A glutamate on one of the target's helices sat amid side chains from all three binding loops of the starting nanobody. Around it lay the rest of the site: more of that helix, a nearby strand and a few arginines.

The target was a CRM domain-containing protein: MPLTNEQKKQYKSIGHDLKPVLIVAGNGLTEGVLVELERALADHELIKVEIRSEDREARAEAIAGLCKAGRAELVQTIGKKALIYRRNPQPNKQLSNIHRYK

The nanobody (VHH) began as: EVQLVESGGGLVQPGGSLRLSCAASGFTLRYYIMAWFRQAPGKEREGVSGIFSALDYTYYADSVKGRFTISSDNAKNTVYLQMNSLRPEDTAVYYCARKDYKRTGGYVEESRIYWGKGTLVTVSS

Predicted starting complex, target first:
Amino acid sequence: MPLTNEQKKQYKSIGHDLKPVLIVAGNGLTEGVLVELERALADHELIKVEIRSEDREARAEAIAGLCKAGRAELVQTIGKKALIYRRNPQPNKQLSNIHRYK
Amino acid sequence: EVQLVESGGGLVQPGGSLRLSCAASGFTLRYYIMAWFRQAPGKEREGVSGIFSALDYTYYADSVKGRFTISSDNAKNTVYLQMNSLRPEDTAVYYCARKDYKRTGGYVEESRIYWGKGTLVTVSS
Repeated sequence: MPLTNEQKKQYKSIGHDLKPVLIVAGNGLTEGVLVELERALADHELIKVEIRSEDREARAEAIAGLCKAGRAELVQTIGKKALIYRRNPQPNKQLSNIHRYK
Repeated sequence: EVQLVESGGGLVQPGGSLRLSCAASGFTLRYYIMAWFRQAPGKEREGVSGIFSALDYTYYADSVKGRFTISSDNAKNTVYLQMNSLRPEDTAVYYCARKDYKRTGGYVEESRIYWGKGTLVTVSS
């Protein structure tokens, strides 16, 4: 289910202090990136990723690809970083950035 | 401990089919890249196909696209390789593998590959 405008506002606030857990560079969405993307979304639900490319269009494509592959929703882009979200129906409240900050 | 046990190899005629199985234990295969490799006599081991079932991701070497299908049964913790339209050049020992990656400073790099013992596939008239 898509996030509401209120949820996006809340998640942007939480995301402000998050550090990128994943850096995408070079060849983009490799096997290793996909494995780590899945782990990070499952554990933390809300994550910040960094796309290390100077090409704005390439960054937009990489972000779209990450969201598609991880079945995640884009919450915000800030320069080379993106905040993305995927709900875990059985979250680990110690690891989830939605739960452990509240 | 990680264990991978392949089965389903054998002798088959050109044009025939075989289904390989890789039973995994010691981990939940859904959360790892699982792959099939093969090594023909006198050749380097080469990737055939891989699967990351957590994200429904699969890939195939060009030489097997359209003929081979990788799949998994997460309840049985098992990966399969359905091999159709087999050719003599498909003759090889086939290995199941779990490919690991590590995260260092946000970057993801290859770490280790766990190998099964292999199962021999011979395609001969």

Residues are numbered sequentially along each chain, not by an antibody scheme. All structures and outcomes here came from computer prediction, and none was measured. Each mutant was built on the best design so far, called the reference, and its changes were kept only if it did better.

The first mutant had proline in place of Gly106, in CDR3. Think of it as a predicted upgrade to binding. Glycine had offered only a backbone hydrogen bond to the target's Ile23. Proline kept that bond and laid its ring against Val21, Leu22 and Ile23, so nonpolar packing and a stiffer loop may both have helped. This became the reference.

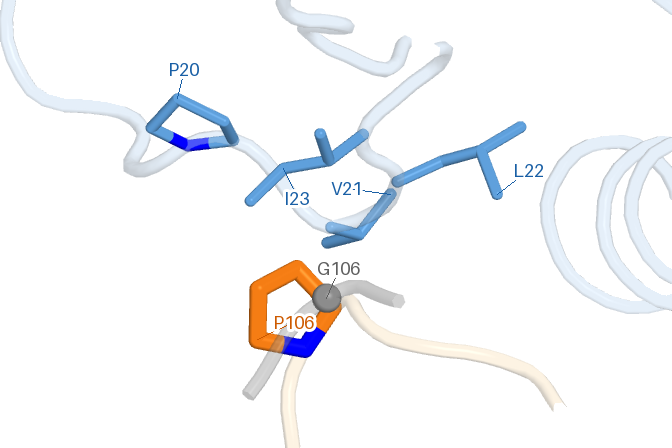
Proline in place of Gly106 beside target residues Pro20 to Ile23, with the old residue gray, the new one orange and the target blue. Here and below, any dashes link polar atoms that lie close in one sampled model; the discussion ignores those that don't recur across predictions.

Next came arginine in place of Ile33, in CDR1, together with leucine in place of Gly105, in CDR3. What the pair did, basically, was slash predicted binding. Ile33 had rested on the target's Glu31 and Val35, while Gly105 only grazed its Val21. The mutant had no reliable docking position, leaving the share of each change unclear.

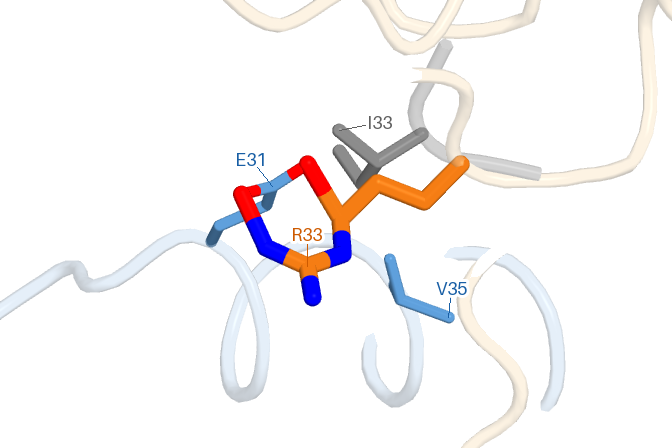
Arginine in place of Ile33, with the target's Glu31 and Val35.

With leucine in place of Gly105 alone, the nanobody was predicted to bind more loosely. Leucine found no lasting contact with the target, and the loop may have needed glycine's flexibility. This loss was smaller than the pair's, suggesting that arginine at position 33 had added damage of its own.

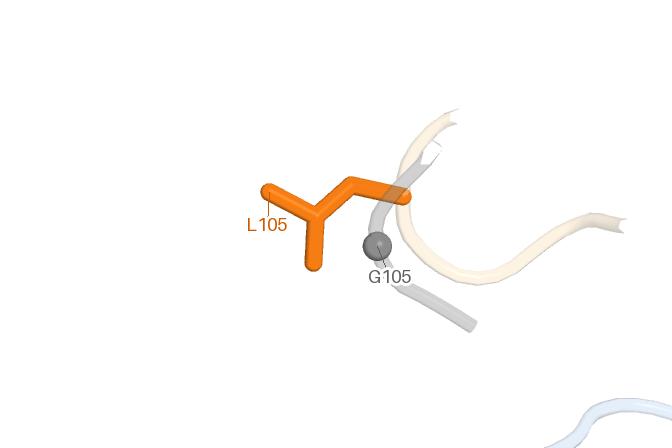
Leucine in place of Gly105, with no target residue close enough to draw.

When tyrosine in place of Phe52 was combined with serine in place of Pro106, the reference remained by far the better predicted binder. In CDR2, tyrosine covered the same target residues as phenylalanine: Leu34, Val35 and Glu38. Serine gave up packing on the target's Val21 and hydrogen-bonded to the backbone of its Pro20. The salt bridge from the nanobody's Asp56 to the target's Arg71 also disappeared. This mutant could not separate the two changes.

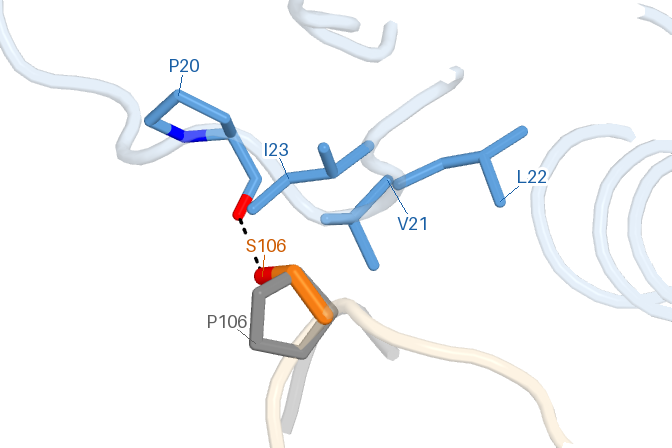
Serine in place of Pro106, beside the target's Pro20, Val21, Leu22 and Ile23.

For arginine in place of the nanobody's Phe52, the computed verdict was a large loss. No dependable pose emerged. The target's Glu38 might seem to invite a positive charge, but the ring had also covered its Leu34 and Val35, a greasy surface that probably suited arginine poorly.

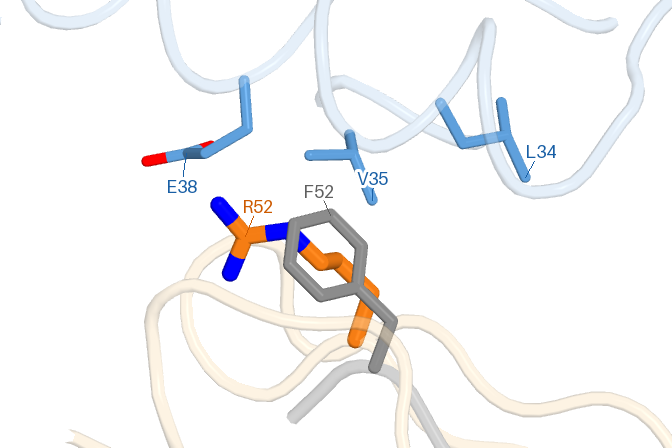
Arginine in place of Phe52, with the target's Leu34, Val35 and Glu38.

Leucine in place of Phe52 was classed as sharply reducing predicted affinity. It still touched the target's Leu34 and Val35 but no longer reached Glu38. Being hydrophobic was apparently not enough, and the position seemed to need the breadth of a flat ring.

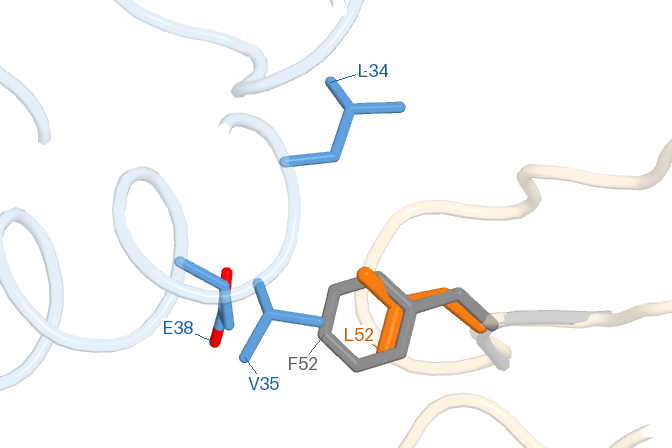
Leucine in place of Phe52, with the target's Leu34, Val35 and Glu38.

Leucine in place of Ile33 amounted to an upgrade in predicted binding. It sat on the target's Glu31 and Val35, just as isoleucine had, but its neighbors shifted. The nanobody's Tyr57 now packed on Glu31 and its Tyr101 on Glu36, while its Arg103 hydrogen-bonded to the backbone of Val21 and moved away from the like-charged Arg39. Moving the side chain's branch point may have let the loops settle better. This became the reference.

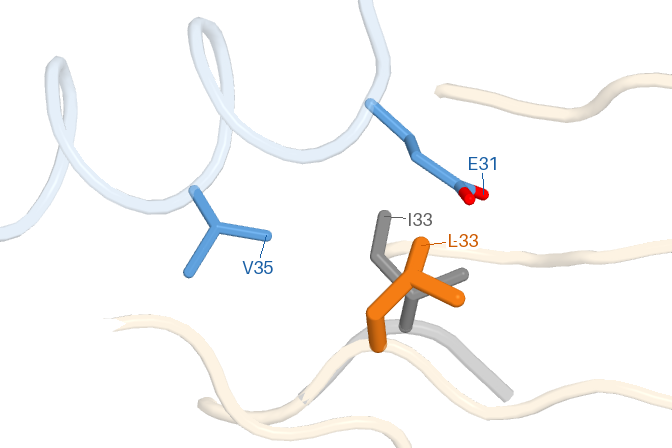
Leucine in place of Ile33, against the target's Glu31 and Val35.

The next mutant paired phenylalanine in place of Tyr57, in CDR2, with glycine in place of Pro106. Their net effect was to boost predicted binding. Phenylalanine kept the packing on the target's Glu31 and Leu34, while glycine lost proline's packing but held the backbone bond to Ile23. The nanobody's Tyr59 and Tyr101 also lost their hydrogen bonds to Glu31. These contacts did not explain the gain, and neither change was tested alone on this reference. Both were carried forward.

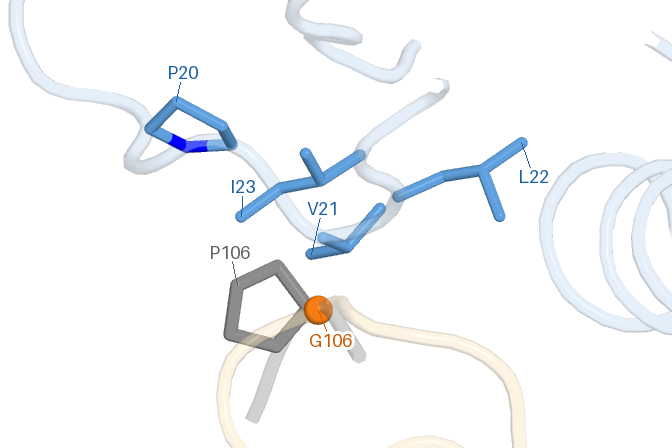
Glycine in place of Pro106, beside target residues Pro20 to Ile23.

Once it had aspartate in place of Ala54, the nanobody was expected to bind far more loosely. This CDR2 alanine had nestled against the target's Glu38, its backbone hydrogen-bonded to Arg71. Aspartate held no stable contact, and the nanobody's Phe52 and Leu55 both slipped off the target's Leu34. Repulsion from Glu38 plausibly displaced the loop.

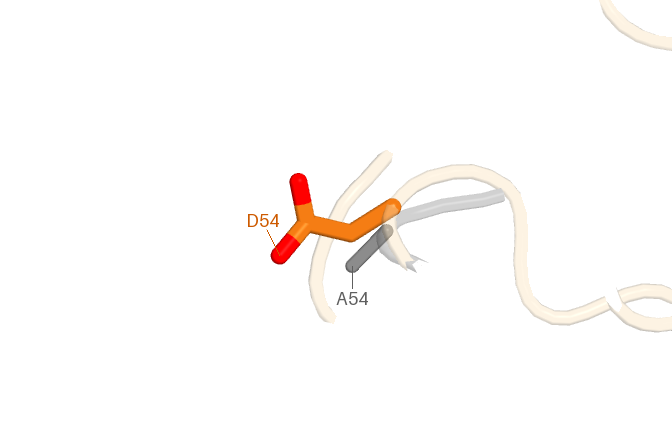
Aspartate in place of Ala54, with the old binder laid onto the new pose and no target residue close enough to draw.

Asparagine in place of Leu55, along with histidine in place of Tyr101, left the reference the better predicted binder. In CDR2, leucine had packed on the target's Leu34, Glu38 and Ala69, whereas asparagine only skimmed the surface. In CDR3, histidine kept tyrosine's contacts with Gly32 and Glu36 but lost Val35. Both changes reduced nonpolar coverage, so either could have been responsible.

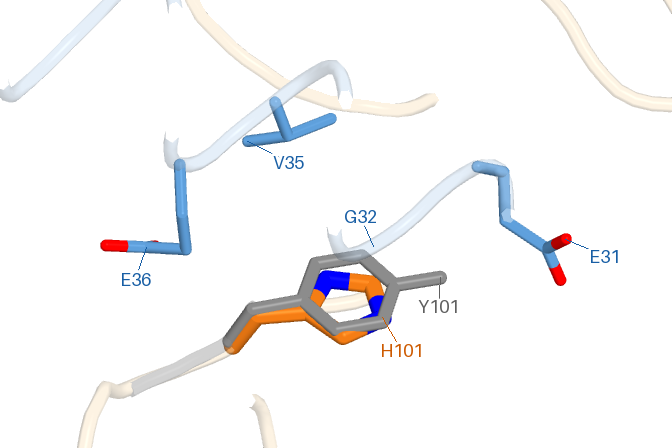
Histidine in place of Tyr101, near the target's Glu31, Gly32, Val35 and Glu36.

Serine in place of Gly106 drew a computed verdict of heavy loss. It kept the backbone bond to the target's Ile23, added packing on Leu22 and Ile23, and hydrogen-bonded to the backbone of Pro20. The extra contacts did not account for the result. Since proline had worked here, polarity or backbone shape seemed a likelier problem than size.

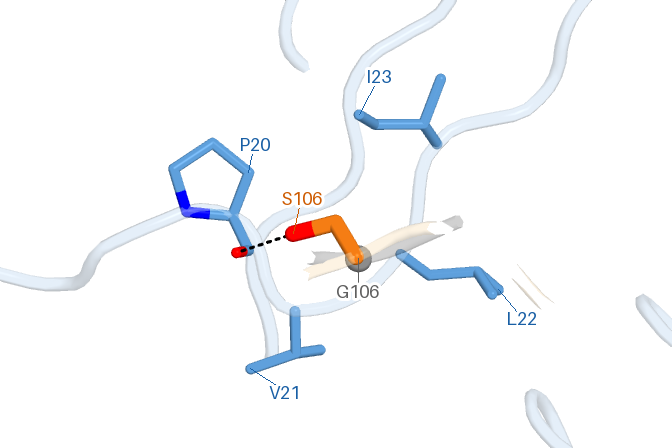
Serine in place of Gly106, beside the target's Pro20, Val21, Leu22 and Ile23.

Leucine in place of Val108, in CDR3, ranked as strongly affinity-reducing in the prediction. Valine had fitted against the target's Gly32, Val33 and Glu36, and with leucine the complex had no convincing pose. A target glycine lets a partner come very close to a helix, and the longer side chain may have prevented that approach.

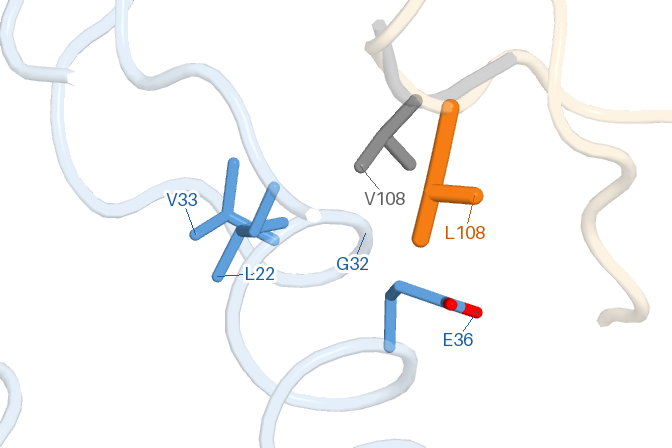
Leucine in place of Val108, with the target's Leu22, Gly32, Val33 and Glu36.

Think of asparagine in place of Gly106 as a major downgrade to predicted binding. Like serine, it kept the bond to the target's Ile23 and added one to the backbone of Pro20, while packing along the strand. The nanobody's Tyr59 and Tyr101 regained hydrogen bonds to Glu31, but its Tyr107 and Val108 lost packing on the target's Arg52 and Val33, respectively. A polar group here again appeared to cost more than it earned.

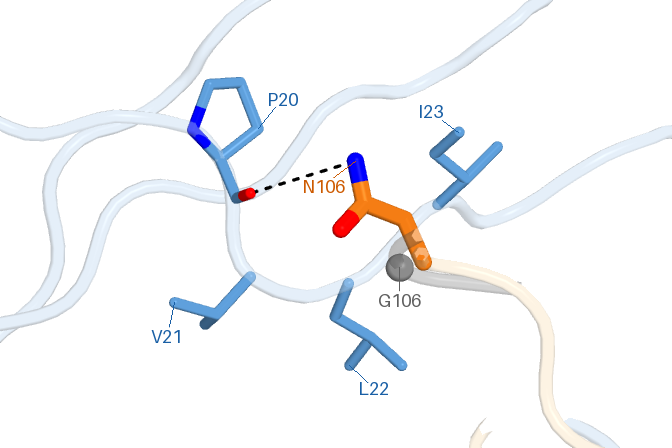
Asparagine in place of Gly106, beside target residues Pro20 to Ile23.

What asparagine in place of Asp56 did, basically, was leave predicted binding as it was. This CDR2 residue went from a salt bridge with the target's Arg71 to a glancing touch, and the nanobody's Ala54 lost its backbone bond to that arginine. Both links apparently contributed little, perhaps because water competed for them. The reference kept its aspartate.

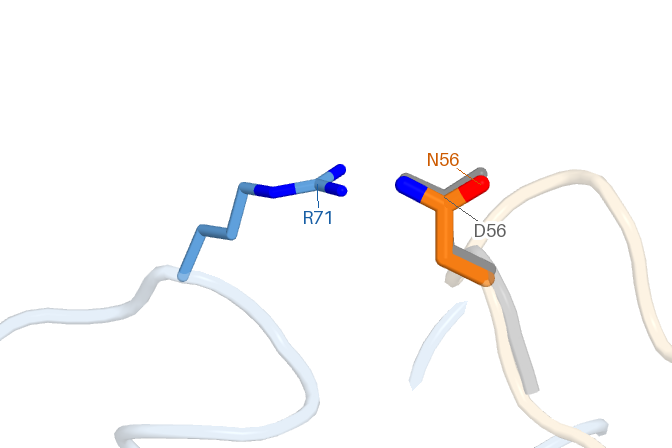
Asparagine in place of Asp56, near the target's Arg71.

With asparagine in place of Tyr59 and histidine in place of Arg103, the nanobody was modelled as binding more loosely. In CDR2, asparagine traded packing on the target's Glu31 for a hydrogen bond. In CDR3, histidine still touched the target's Glu36 but lacked arginine's salt bridge to it and its bond to the backbone of Val21. Relief from the nearby positive charge of Arg39 evidently did not compensate, though neither change could be singled out.

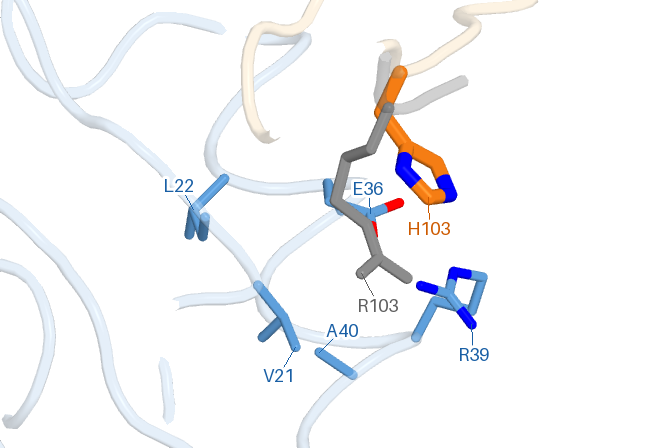
Histidine in place of Arg103, with the target's Val21, Glu36 and Arg39 among the surrounding residues.

Given tyrosine in place of Lys102, the mutant roughly matched the reference in predicted binding and was not kept. Both side chains merely brushed the target's Glu36 from CDR3. A new bond from the backbone of the nanobody's Tyr101 to the target's Arg39 brought no clear benefit.

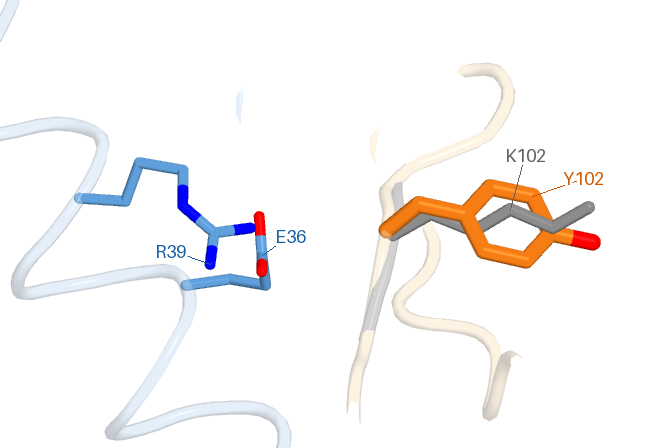
Tyrosine in place of Lys102, near the target's Glu36 and Arg39.

For glutamine in place of Lys102, the computed verdict was neutral, and lysine stayed. Glutamine only grazed the target's Glu36 and Arg39. Charged, aromatic and neutral polar side chains had all fared alike, suggesting that this position lay on the fringe of the interface.

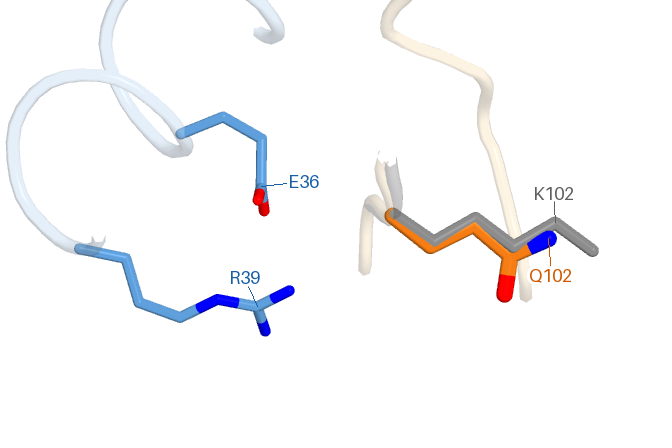
Glutamine in place of Lys102, near the target's Glu36 and Arg39.

Isoleucine in place of Val108 was classed as lowering predicted affinity. It kept valine's contacts with the target's Gly32, Val33 and Glu36 and also reached Leu22, but the nanobody's Tyr107 lost its packing on the target's Arg52. Retaining valine's branching may explain why it did less harm than leucine, yet even one extra carbon seemed too much.

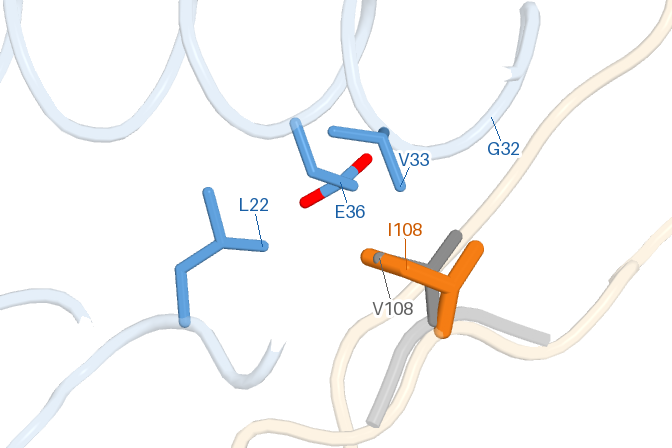
Isoleucine in place of Val108, among the target's Leu22, Gly32, Val33 and Glu36.

Aspartate in place of Tyr107 amounted to a neutral change for predicted binding. This CDR3 tyrosine had packed on the target's Ile23 and Arg52 and hydrogen-bonded to the arginine. Aspartate replaced all that with a salt bridge to the same arginine, apparently an even trade. Tyrosine stayed.

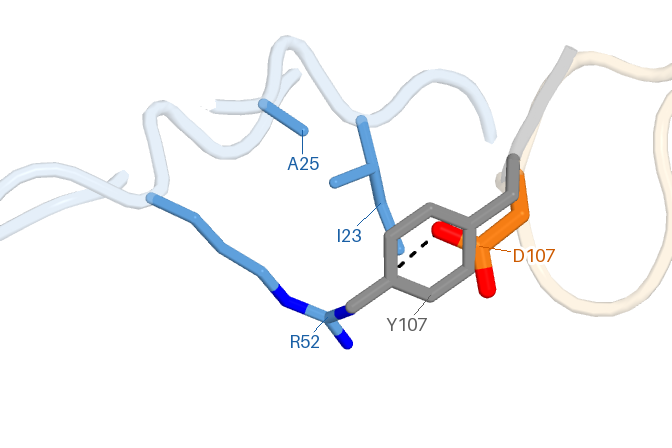
Aspartate in place of Tyr107, with the target's Ile23, Ala25 and Arg52.

The best design overall had leucine in place of Ile33 and phenylalanine in place of Tyr57, with position 106 back at its original glycine. It was predicted to bind far better than the starting nanobody, with a confidently modelled interface.

Its sequence was: EVQLVESGGGLVQPGGSLRLSCAASGFTLRYYLMAWFRQAPGKEREGVSGIFSALDFTYYADSVKGRFTISSDNAKNTVYLQMNSLRPEDTAVYYCARKDYKRTGGYVEESRIYWGKGTLVTVSS

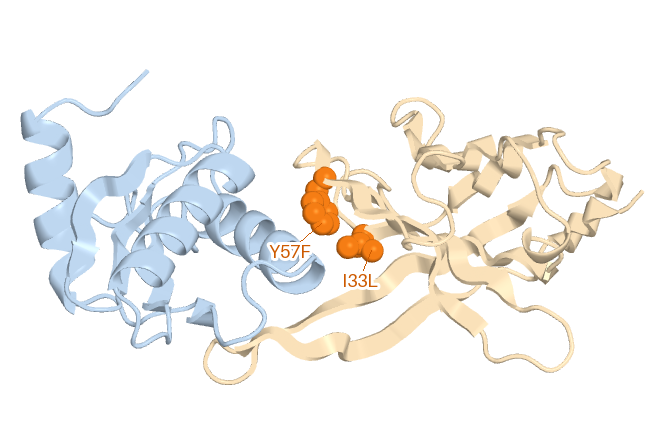
The final complex, with the target pale blue, the nanobody pale orange and the side chains that differ from the start as orange spheres.

The predictions favored a binder that covered the target's helix from Glu31 to Glu38 with closely fitted, largely nonpolar side chains. On the nanobody, that meant leucine at 33, phenylalanine at 52, a small uncharged residue at 54 and nothing larger than valine at 108. Leu55, Phe57, Tyr59 and Tyr101 completed the cover, and Lys99 and Arg103 paired with the target's Glu31 and Glu36, though none of these was tested alone. Beside the target's strand, the predictions favored glycine at 105 and glycine or proline at 106, whose backbone bonded to Ile23. Positions 56, 102 and 107 tolerated the alternatives tried.

The changes to avoid were arginine or leucine at 52, aspartate at 54, leucine at 105, polar side chains at 106, extra bulk at 108 and probably arginine at 33. On this target, a snug fit appeared to matter more for predicted binding than extra hydrogen bonds did.